The target is the transcription regulator AsnC/Lrp ligand binding domain-containing protein from Pseudomonadota.

Target sequence: MAFVEVRLSDTRESALRDFNEAARGIPEIEECHLIAGGFDYLLKVRTPGISSYRRVLAESISSLPYVASTSTYVAMEAVKELGP

Starting nanobody, numbered sequentially along the chain: DVQLQESGGGSVQAGGSLTLSCTASGLTSNDYKLGWYRQAPGKERELIATINSLGYAWYKDSVQGRFIITRDNTGDNTKSTVTLQMNRLKPEDTAVYYCNTVNTRTREHTWGQGTRVTVSS

Computed backbone of the complex, before any changes:
Amino acid sequence: MAFVEVRLSDTRESALRDFNEAARGIPEIEECHLIAGGFDYLLKVRTPGISSYRRVLAESISSLPYVASTSTYVAMEAVKELGP
Amino acid sequence: DVQLQESGGGSVQAGGSLTLSCTASGLTSNDYKLGWYRQAPGKERELIATINSLGYAWYKDSVQGRFIITRDNTGDNTKSTVTLQMNRLKPEDTAVYYCNTVNTRTREHTWGQGTRVTVSS
Repeated sequence: MAFVEVRLSDTRESALRDFNEAARGIPEIEECHLIAGGFDYLLKVRTPGISSYRRVLAESISSLPYVASTSTYVAMEAVKELGP
Repeated sequence: DVQLQESGGGSVQAGGSLTLSCTASGLTSNDYKLGWYRQAPGKERELIATINSLGYAWYKDSVQGRFIITRDNTGDNTKSTVTLQMNRLKPEDTAVYYCNTVNTRTREHTWGQGTRVTVSS
């Protein structure tokens, strides 16, 4: 499981709509939140393993419309999560 | 300074094909995302295709399946050529097409001069 900060090159309303629509089409993205802060979106991404994650980042997330850069935080251990 | 040189526009009959080309020079790294926007008369400029530094592309729904974006970088990453192959063109594709780069570190855009594409019915 990983958390991805996304920074867009364009934050016009139409750009946000295009990003939102494209992000909804990526099944590995479990959560996508528009952030008020130093970056634009926070994604929660779940894949079967690290090699799958690298592929999803390179192919799907980095190619999303208006994405300028991403920063990834890989969970080493789930210390506390919502229950089953 | 990033410089963009566009070519390939013109007039074509509906159903025809055109290829747009854009060479970006003065790149300082491989961090640039490349893309194509278009603006039809009276409409907002829209992103229609983008390609990341690894060659993975996104297309707006209105062009998906008809347009193909490709990218060729020089080995030292000071130049990139981005190409938009436009197939099965429709009159609604008539617009000025702009090549665009985005510096992924600064998020600053550089724009081409614009290339007119006219599709006659």

None of these binders was made or tested, so every structure and binding effect described here is a computed prediction.

## Design 1: K33Y and V102M

In the starting binder, our first template, Lys33 of CDR1 hydrogen-bonded to the target backbone at Ser62, Leu64 and Val67, while Val102 of CDR3 grazed the target's Ser9 and Ala68. Together, K33Y and V102M were predicted to diminish binding sharply. The complex could no longer be modelled reliably. Tyrosine probably could not replace lysine's ammonium group, which can serve three carbonyls at once, although methionine may also have contributed.

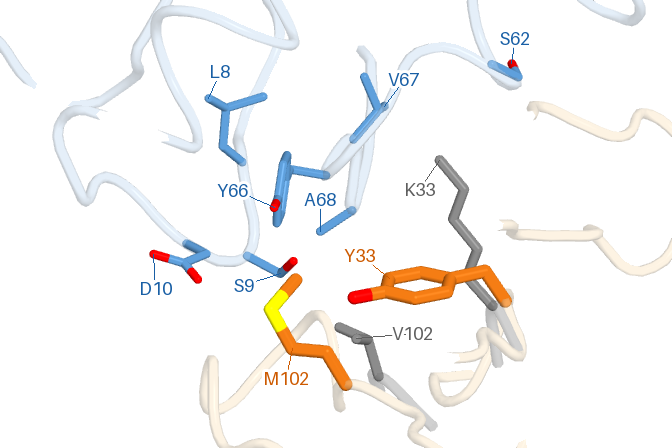
K33Y and V102M overlaid on the template's pose near target Ser9, Ser62, Val67 and Ala68, with old side chains gray, new ones orange and target residues blue. In every panel, a dashed line is a polar contact in that particular model; the text follows the consensus of the predictions, so the two can differ.

## Design 2: K33L and Y56I

K33L changed the same backbone-binding lysine, and Y56I replaced a CDR2 ring that rested against the target's Ala58 and Glu59. The pair underperformed badly in silico, leaving the binder's placement uncertain. Leucine's side chain cannot donate hydrogen bonds and isoleucine lacks a flat face, so either could have been responsible.

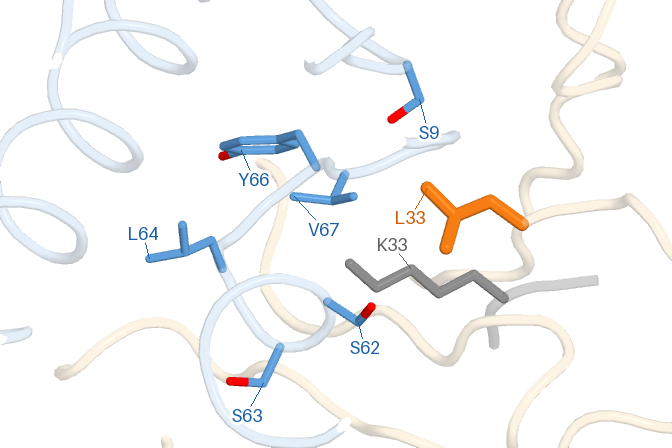
K33L beside target Ser62, Leu64 and Val67.

## Design 3: T50I and Y56R

Both mutations were in CDR2, where Thr50 brushed the target's Ser63 and Tyr56 lay on its Ala58 and Glu59. Predicted binding was greatly reduced, and no dependable arrangement emerged. Arginine near a glutamate can look attractive, but any benefit was perhaps outweighed by losing the ring or by putting a greasy isoleucine beside a serine.

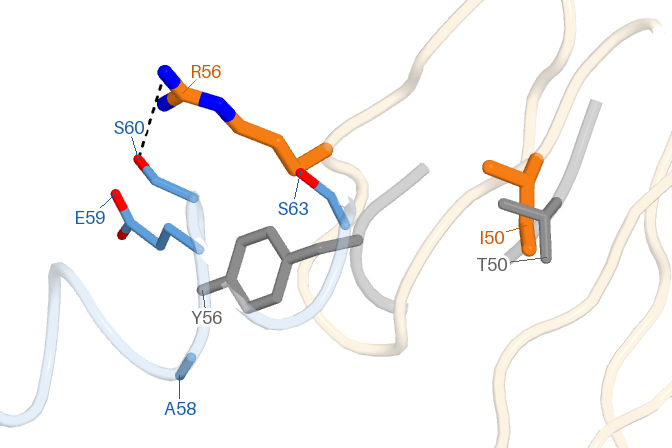
Y56R and T50I with target Ala58, Glu59 and Ser63.

## Design 4: N52R and W58R

Two more CDR2 residues became arginine: Asn52, which hydrogen-bonded to the backbone of target Ala58, and Trp58, which covered target Pro65. This was predicted to destabilize the complex severely. There was no reliable structure to inspect, but two long, charged side chains plausibly fitted poorly where a compact amide and a broad ring had been.

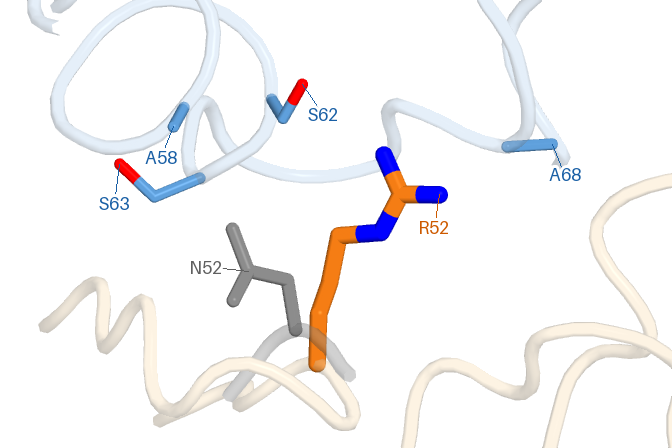
N52R overlaid on the template's pose near target Ala58, Ser62 and Ser63.

## Design 5: K33R and A57T

K33R kept the positive charge on the residue bonded to the target's Ser62, Leu64 and Val67. A57T enlarged a CDR2 residue at the fringe of target Ser63. The design fell far below the template in silico and had no well-defined binding mode. Arginine's wide, flat tip may not suit carbonyls gathered around a lysine, though the threonine's effect could not be separated.

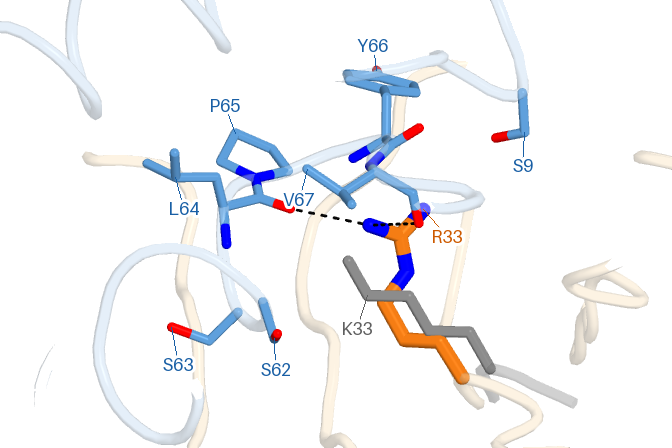
K33R with target Ser62, Leu64 and Val67.

## Design 6: Y56F and T104E

Y56F removed the hydroxyl from the ring lying on target Ala58 and Glu59. In CDR3, T104E replaced a residue only loosely touching the target's Ala68 and Ser69. Predicted binding improved, and this became the template. Phe56 stayed against Glu59 but left Ala58, while Glu104 settled against Ser69. That closer CDR3 contact might have helped, but this design alone could not assign the credit.

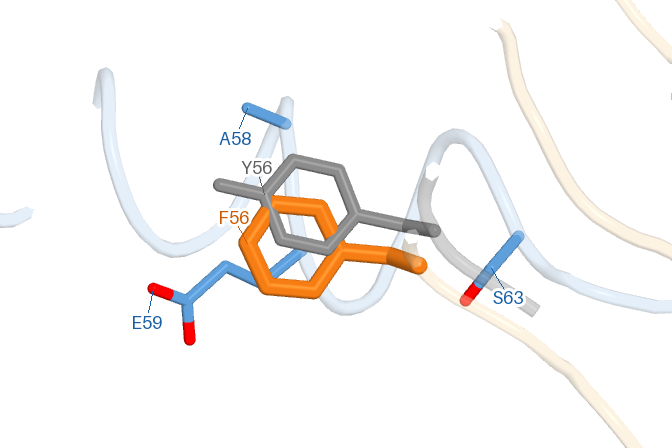
Y56F near target Ala58, Glu59 and Ser63.

## Design 7: F56Y

This mutation restored the hydroxyl to Phe56, which leaned on target Glu59. Predicted binding was essentially unchanged, so the template kept phenylalanine. Tyr56 regained the Ala58 contact, while the binder's Arg107 lost a hydrogen bond to the backbone of target Leu8. The two rings seemed interchangeable, suggesting that T104E had supplied most of the previous gain.

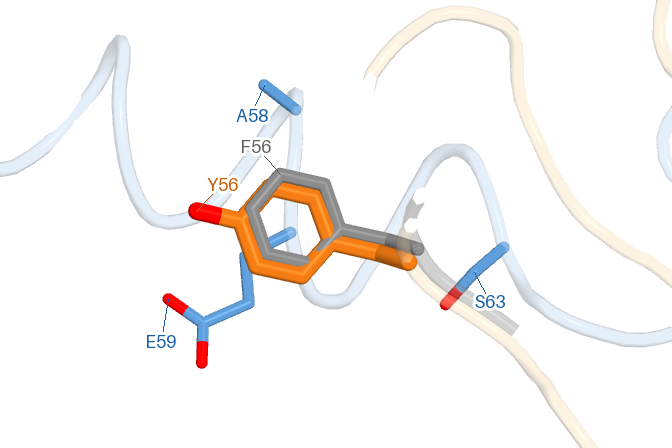
F56Y near target Ala58, Glu59 and Ser63.

## Design 8: A57N and W58I

These CDR2 neighbors had different roles: Ala57 hardly reached target Ser63, whereas Trp58 packed against target Pro65. Mutating them was predicted to diminish binding drastically, and the binder found no convincing position. Proline rings stack well on aromatic faces, so isoleucine may have been a poor substitute despite being hydrophobic. The asparagine remained a possible contributor.

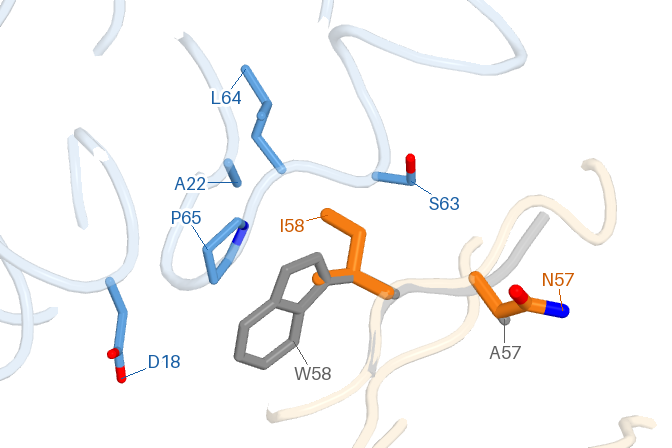
W58I and A57N overlaid on the template's pose near target Ser63, Leu64 and Pro65.

## Design 9: F56Y and W58Y

Tyrosines replaced both Phe56, on target Glu59, and Trp58, on target Pro65. The design underperformed in silico. Tyr56 touched Ala58 and Glu59, and Tyr58 still met Pro65. Since F56Y alone had made little difference, W58Y was the likely cause: a smaller ring apparently preserved the contact but covered the proline less well.

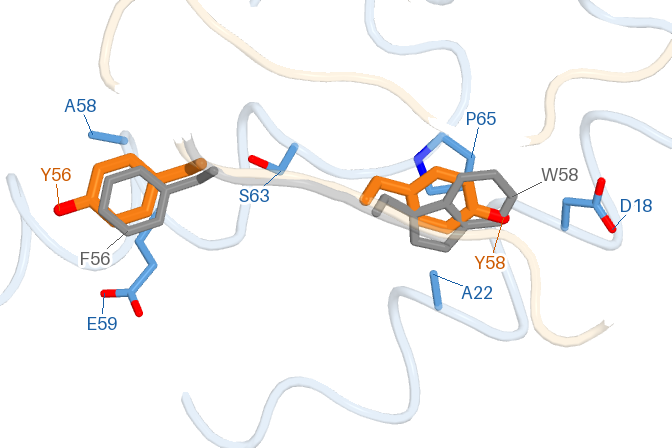
W58Y and F56Y with target Ala58, Glu59 and Pro65.

## Design 10: K33F and W58M

K33F put a ring in place of the lysine bonded to the target backbone, and W58M put a flexible chain in place of the ring on target Pro65. Predicted binding dropped steeply, with no trustworthy model of the complex. Losing either the hydrogen bonds or the aromatic stacking could have accounted for this.

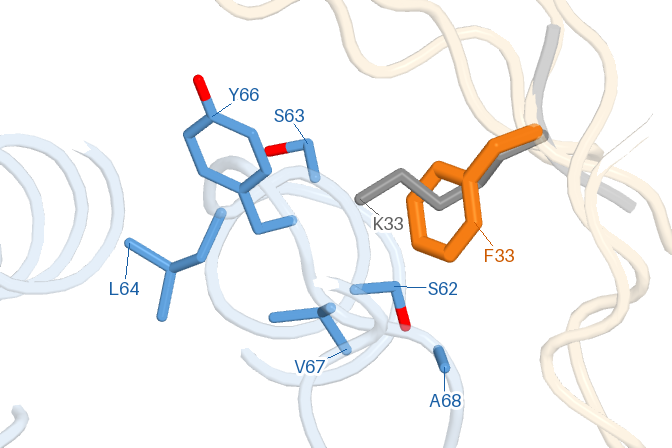
K33F overlaid on the template's pose near target Ser62, Leu64 and Val67.

## Design 11: K33N and F56N

Asparagine replaced Lys33, with its three backbone partners on the target, and Phe56, which lay against target Glu59. The pair was predicted to destabilize the complex, although the binder stayed docked.

Asn33 kept only the bond to Ser62, and Asn56 still touched Glu59. The binder's Tyr32 and Asn52 picked up contacts with target Ser62, and its Leu54 with target Ala58. These apparently did not make up for two lost hydrogen bonds and a missing ring.

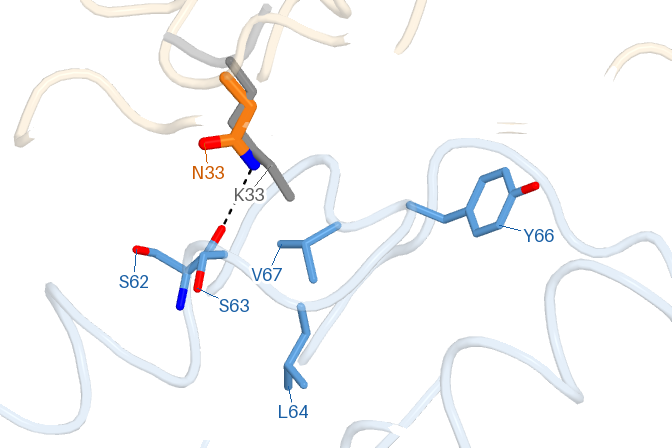
K33N beside target Ser62, Leu64 and Val67.

## Design 12: E104G

E104G removed the CDR3 side chain that packed against target Ser69. It was predicted to boost binding and was carried into the template. Gly104 now hydrogen-bonded to Ser69 through its own backbone. Nearby, the binder's Arg107 gave up its contact with target Ala68 and gained a bond to the backbone of Gly38. Glycine's small size and flexibility probably let the loop approach this target strand in a way that threonine and glutamate had not.

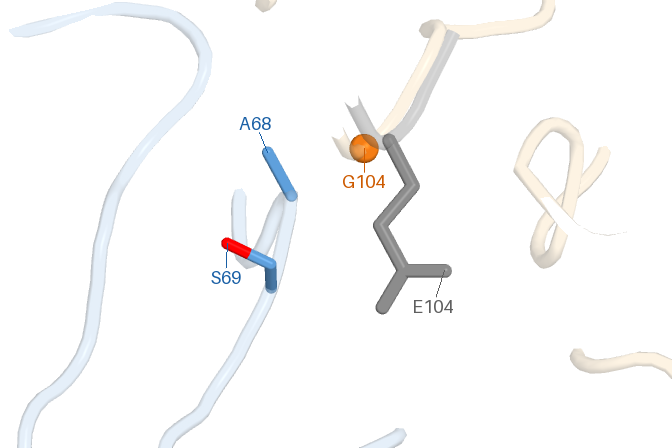
E104G next to target Ala68 and Ser69.

## Design 13: V102A

The binder's Val102 now sat against target Ser9, and V102A trimmed it by two methyl groups. Predicted binding was reduced. Ala102 scarcely reached Ser9, and although the binder's His109 packed there, Arg107 lost its bond to target Gly38. Valine seemed to fill a small space and help hold CDR3 in position.

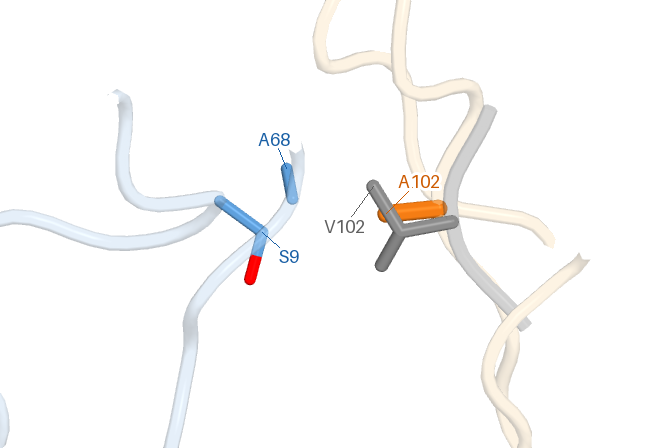
V102A near target Ser9 and Ala68.

## Design 14: Y32R and R107L

Tyr32 in CDR1 had no consistent target contact. Arg107 in CDR3 formed a salt bridge with target Asp40, bonded to the backbone of Leu8 and Gly38, and lay against the like-charged Arg7. With both mutated, the design underperformed the template in silico.

Arg32 made no lasting contact either, and Leu107 kept only the packing on Arg7. CDR2 contacts also shifted, with Asn52 trading target Ala58 for Glu59 and Ser63. Arg107's polar network was probably worth more than relief from the charge repulsion, though R107L was not tried alone.

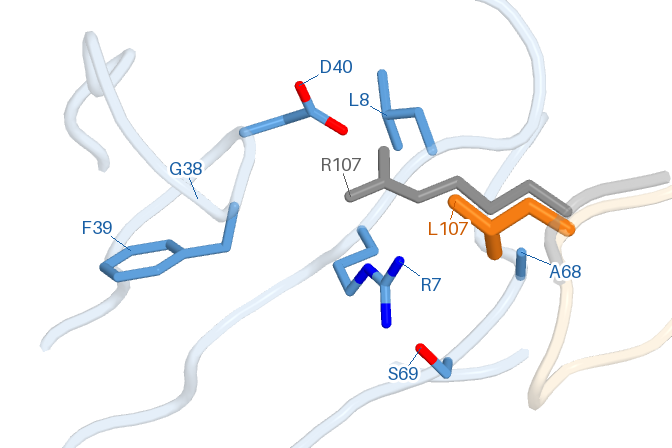
R107L among target Arg7, Leu8, Gly38 and Asp40.

## Design 15: T50N and N52T

These mutations swapped two CDR2 residues: Thr50, just within reach of target Ser63, and Asn52, bonded to the backbone of target Ala58. The swap outperformed the template in silico and replaced it.

Asn50 hydrogen-bonded to the backbone of Ser63, while Thr52 bonded to Glu59 and packed against Ser62 and Ser63. The binder's Leu54 and Phe56 gained contacts with target Glu59 and Val56, respectively, while its Lys33 and Trp58 lost packing against Ser63 and Asp18. The pair likely matched the polar groups of this target helix better, though neither mutation could be credited alone.

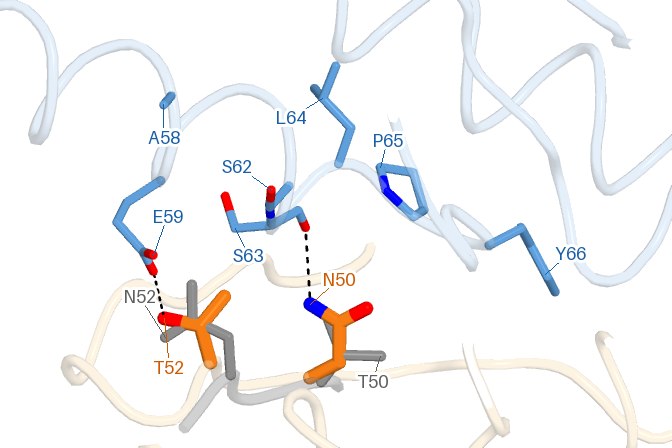
N52T and T50N along target Glu59, Ser62 and Ser63.

## Design 16: A57Q

A57Q lengthened the CDR2 residue that skimmed target Ser63. Predicted binding stayed about level, and alanine was retained. Gln57 remained just as peripheral, and the binder's Thr52 lost its packing on target Ser62. This tolerance hinted that the accompanying mutations mattered more in designs 5 and 8, although those used different residues at position 57.

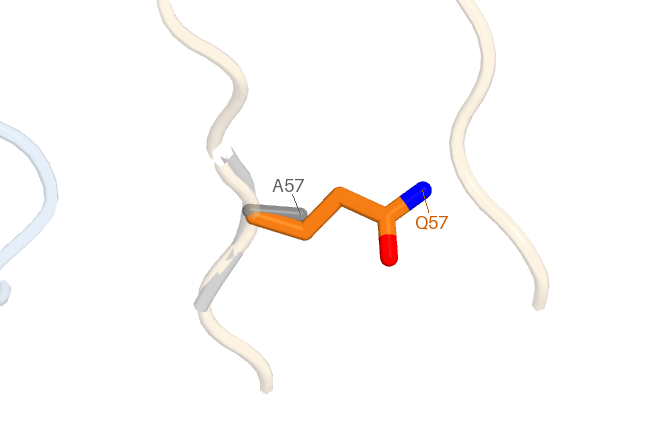
A57Q, with no target residue close enough to be shown.

## Design 17: K33S

K33S shortened the lysine bonded to target Ser62, Leu64 and Val67. On its own, it was predicted to destabilize the complex profoundly, and no credible docked structure remained. Serine is polar, but was presumably too short to bridge those carbonyls. This single mutation gave the clearest evidence that the modelled interface depended on Lys33.

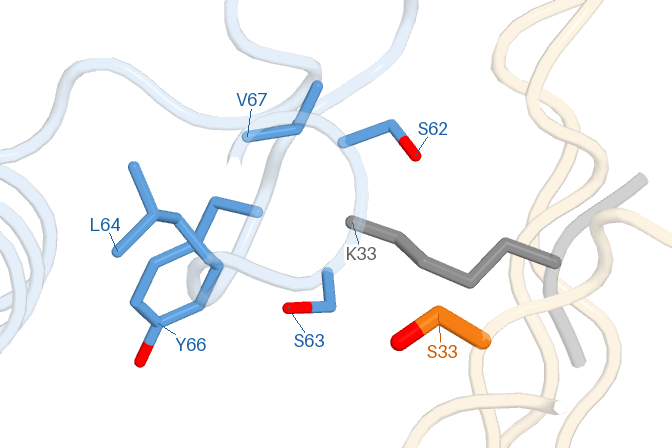
K33S with target Ser62, Leu64 and Val67.

## The resulting binder

Design 15 was the best overall. It differed from the start by T50N, N52T, Y56F and T104G, had a confidently modelled interface, and far outperformed the starting nanobody in silico.

Final sequence: DVQLQESGGGSVQAGGSLTLSCTASGLTSNDYKLGWYRQAPGKERELIANITSLGFAWYKDSVQGRFIITRDNTGDNTKSTVTLQMNRLKPEDTAVYYCNTVNGRTREHTWGQGTRVTVSS

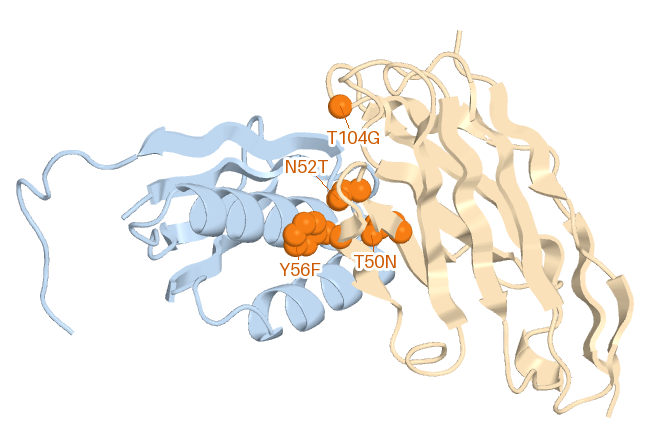
The final complex, with the target pale blue, the binder pale orange and side chains that differ from the start as orange spheres.

## What this target wants

Above all, the predictions favored lysine at binder position 33, bonded to the target backbone at Ser62, Leu64 and Val67, where a helix gives way to a loop. In CDR2, they favored tryptophan at 58 over target Pro65, phenylalanine or tyrosine at 56, and the compact polar pair Asn50 and Thr52 along target Glu59 to Ser63. In CDR3, they favored valine at 102 beside target Ser9, glycine at 104 against Ser69, and probably arginine at 107 to reach Asp40 and nearby backbone groups.

The binder's framework also contributed in the model, though it was never varied. Tyr37 and Leu47 packed on target Tyr66, while Glu44 and Lys60 formed salt bridges with target Arg12 and Asp18.

The predictions argued against replacing Lys33, shrinking Trp58 or Val102, or stripping Arg107 of its polar tip. Designs that put arginine or isoleucine into CDR2 also fared poorly, though always as double mutants. This surface appeared to prefer well-placed hydrogen bonds and aromatic packing to added bulk or charge.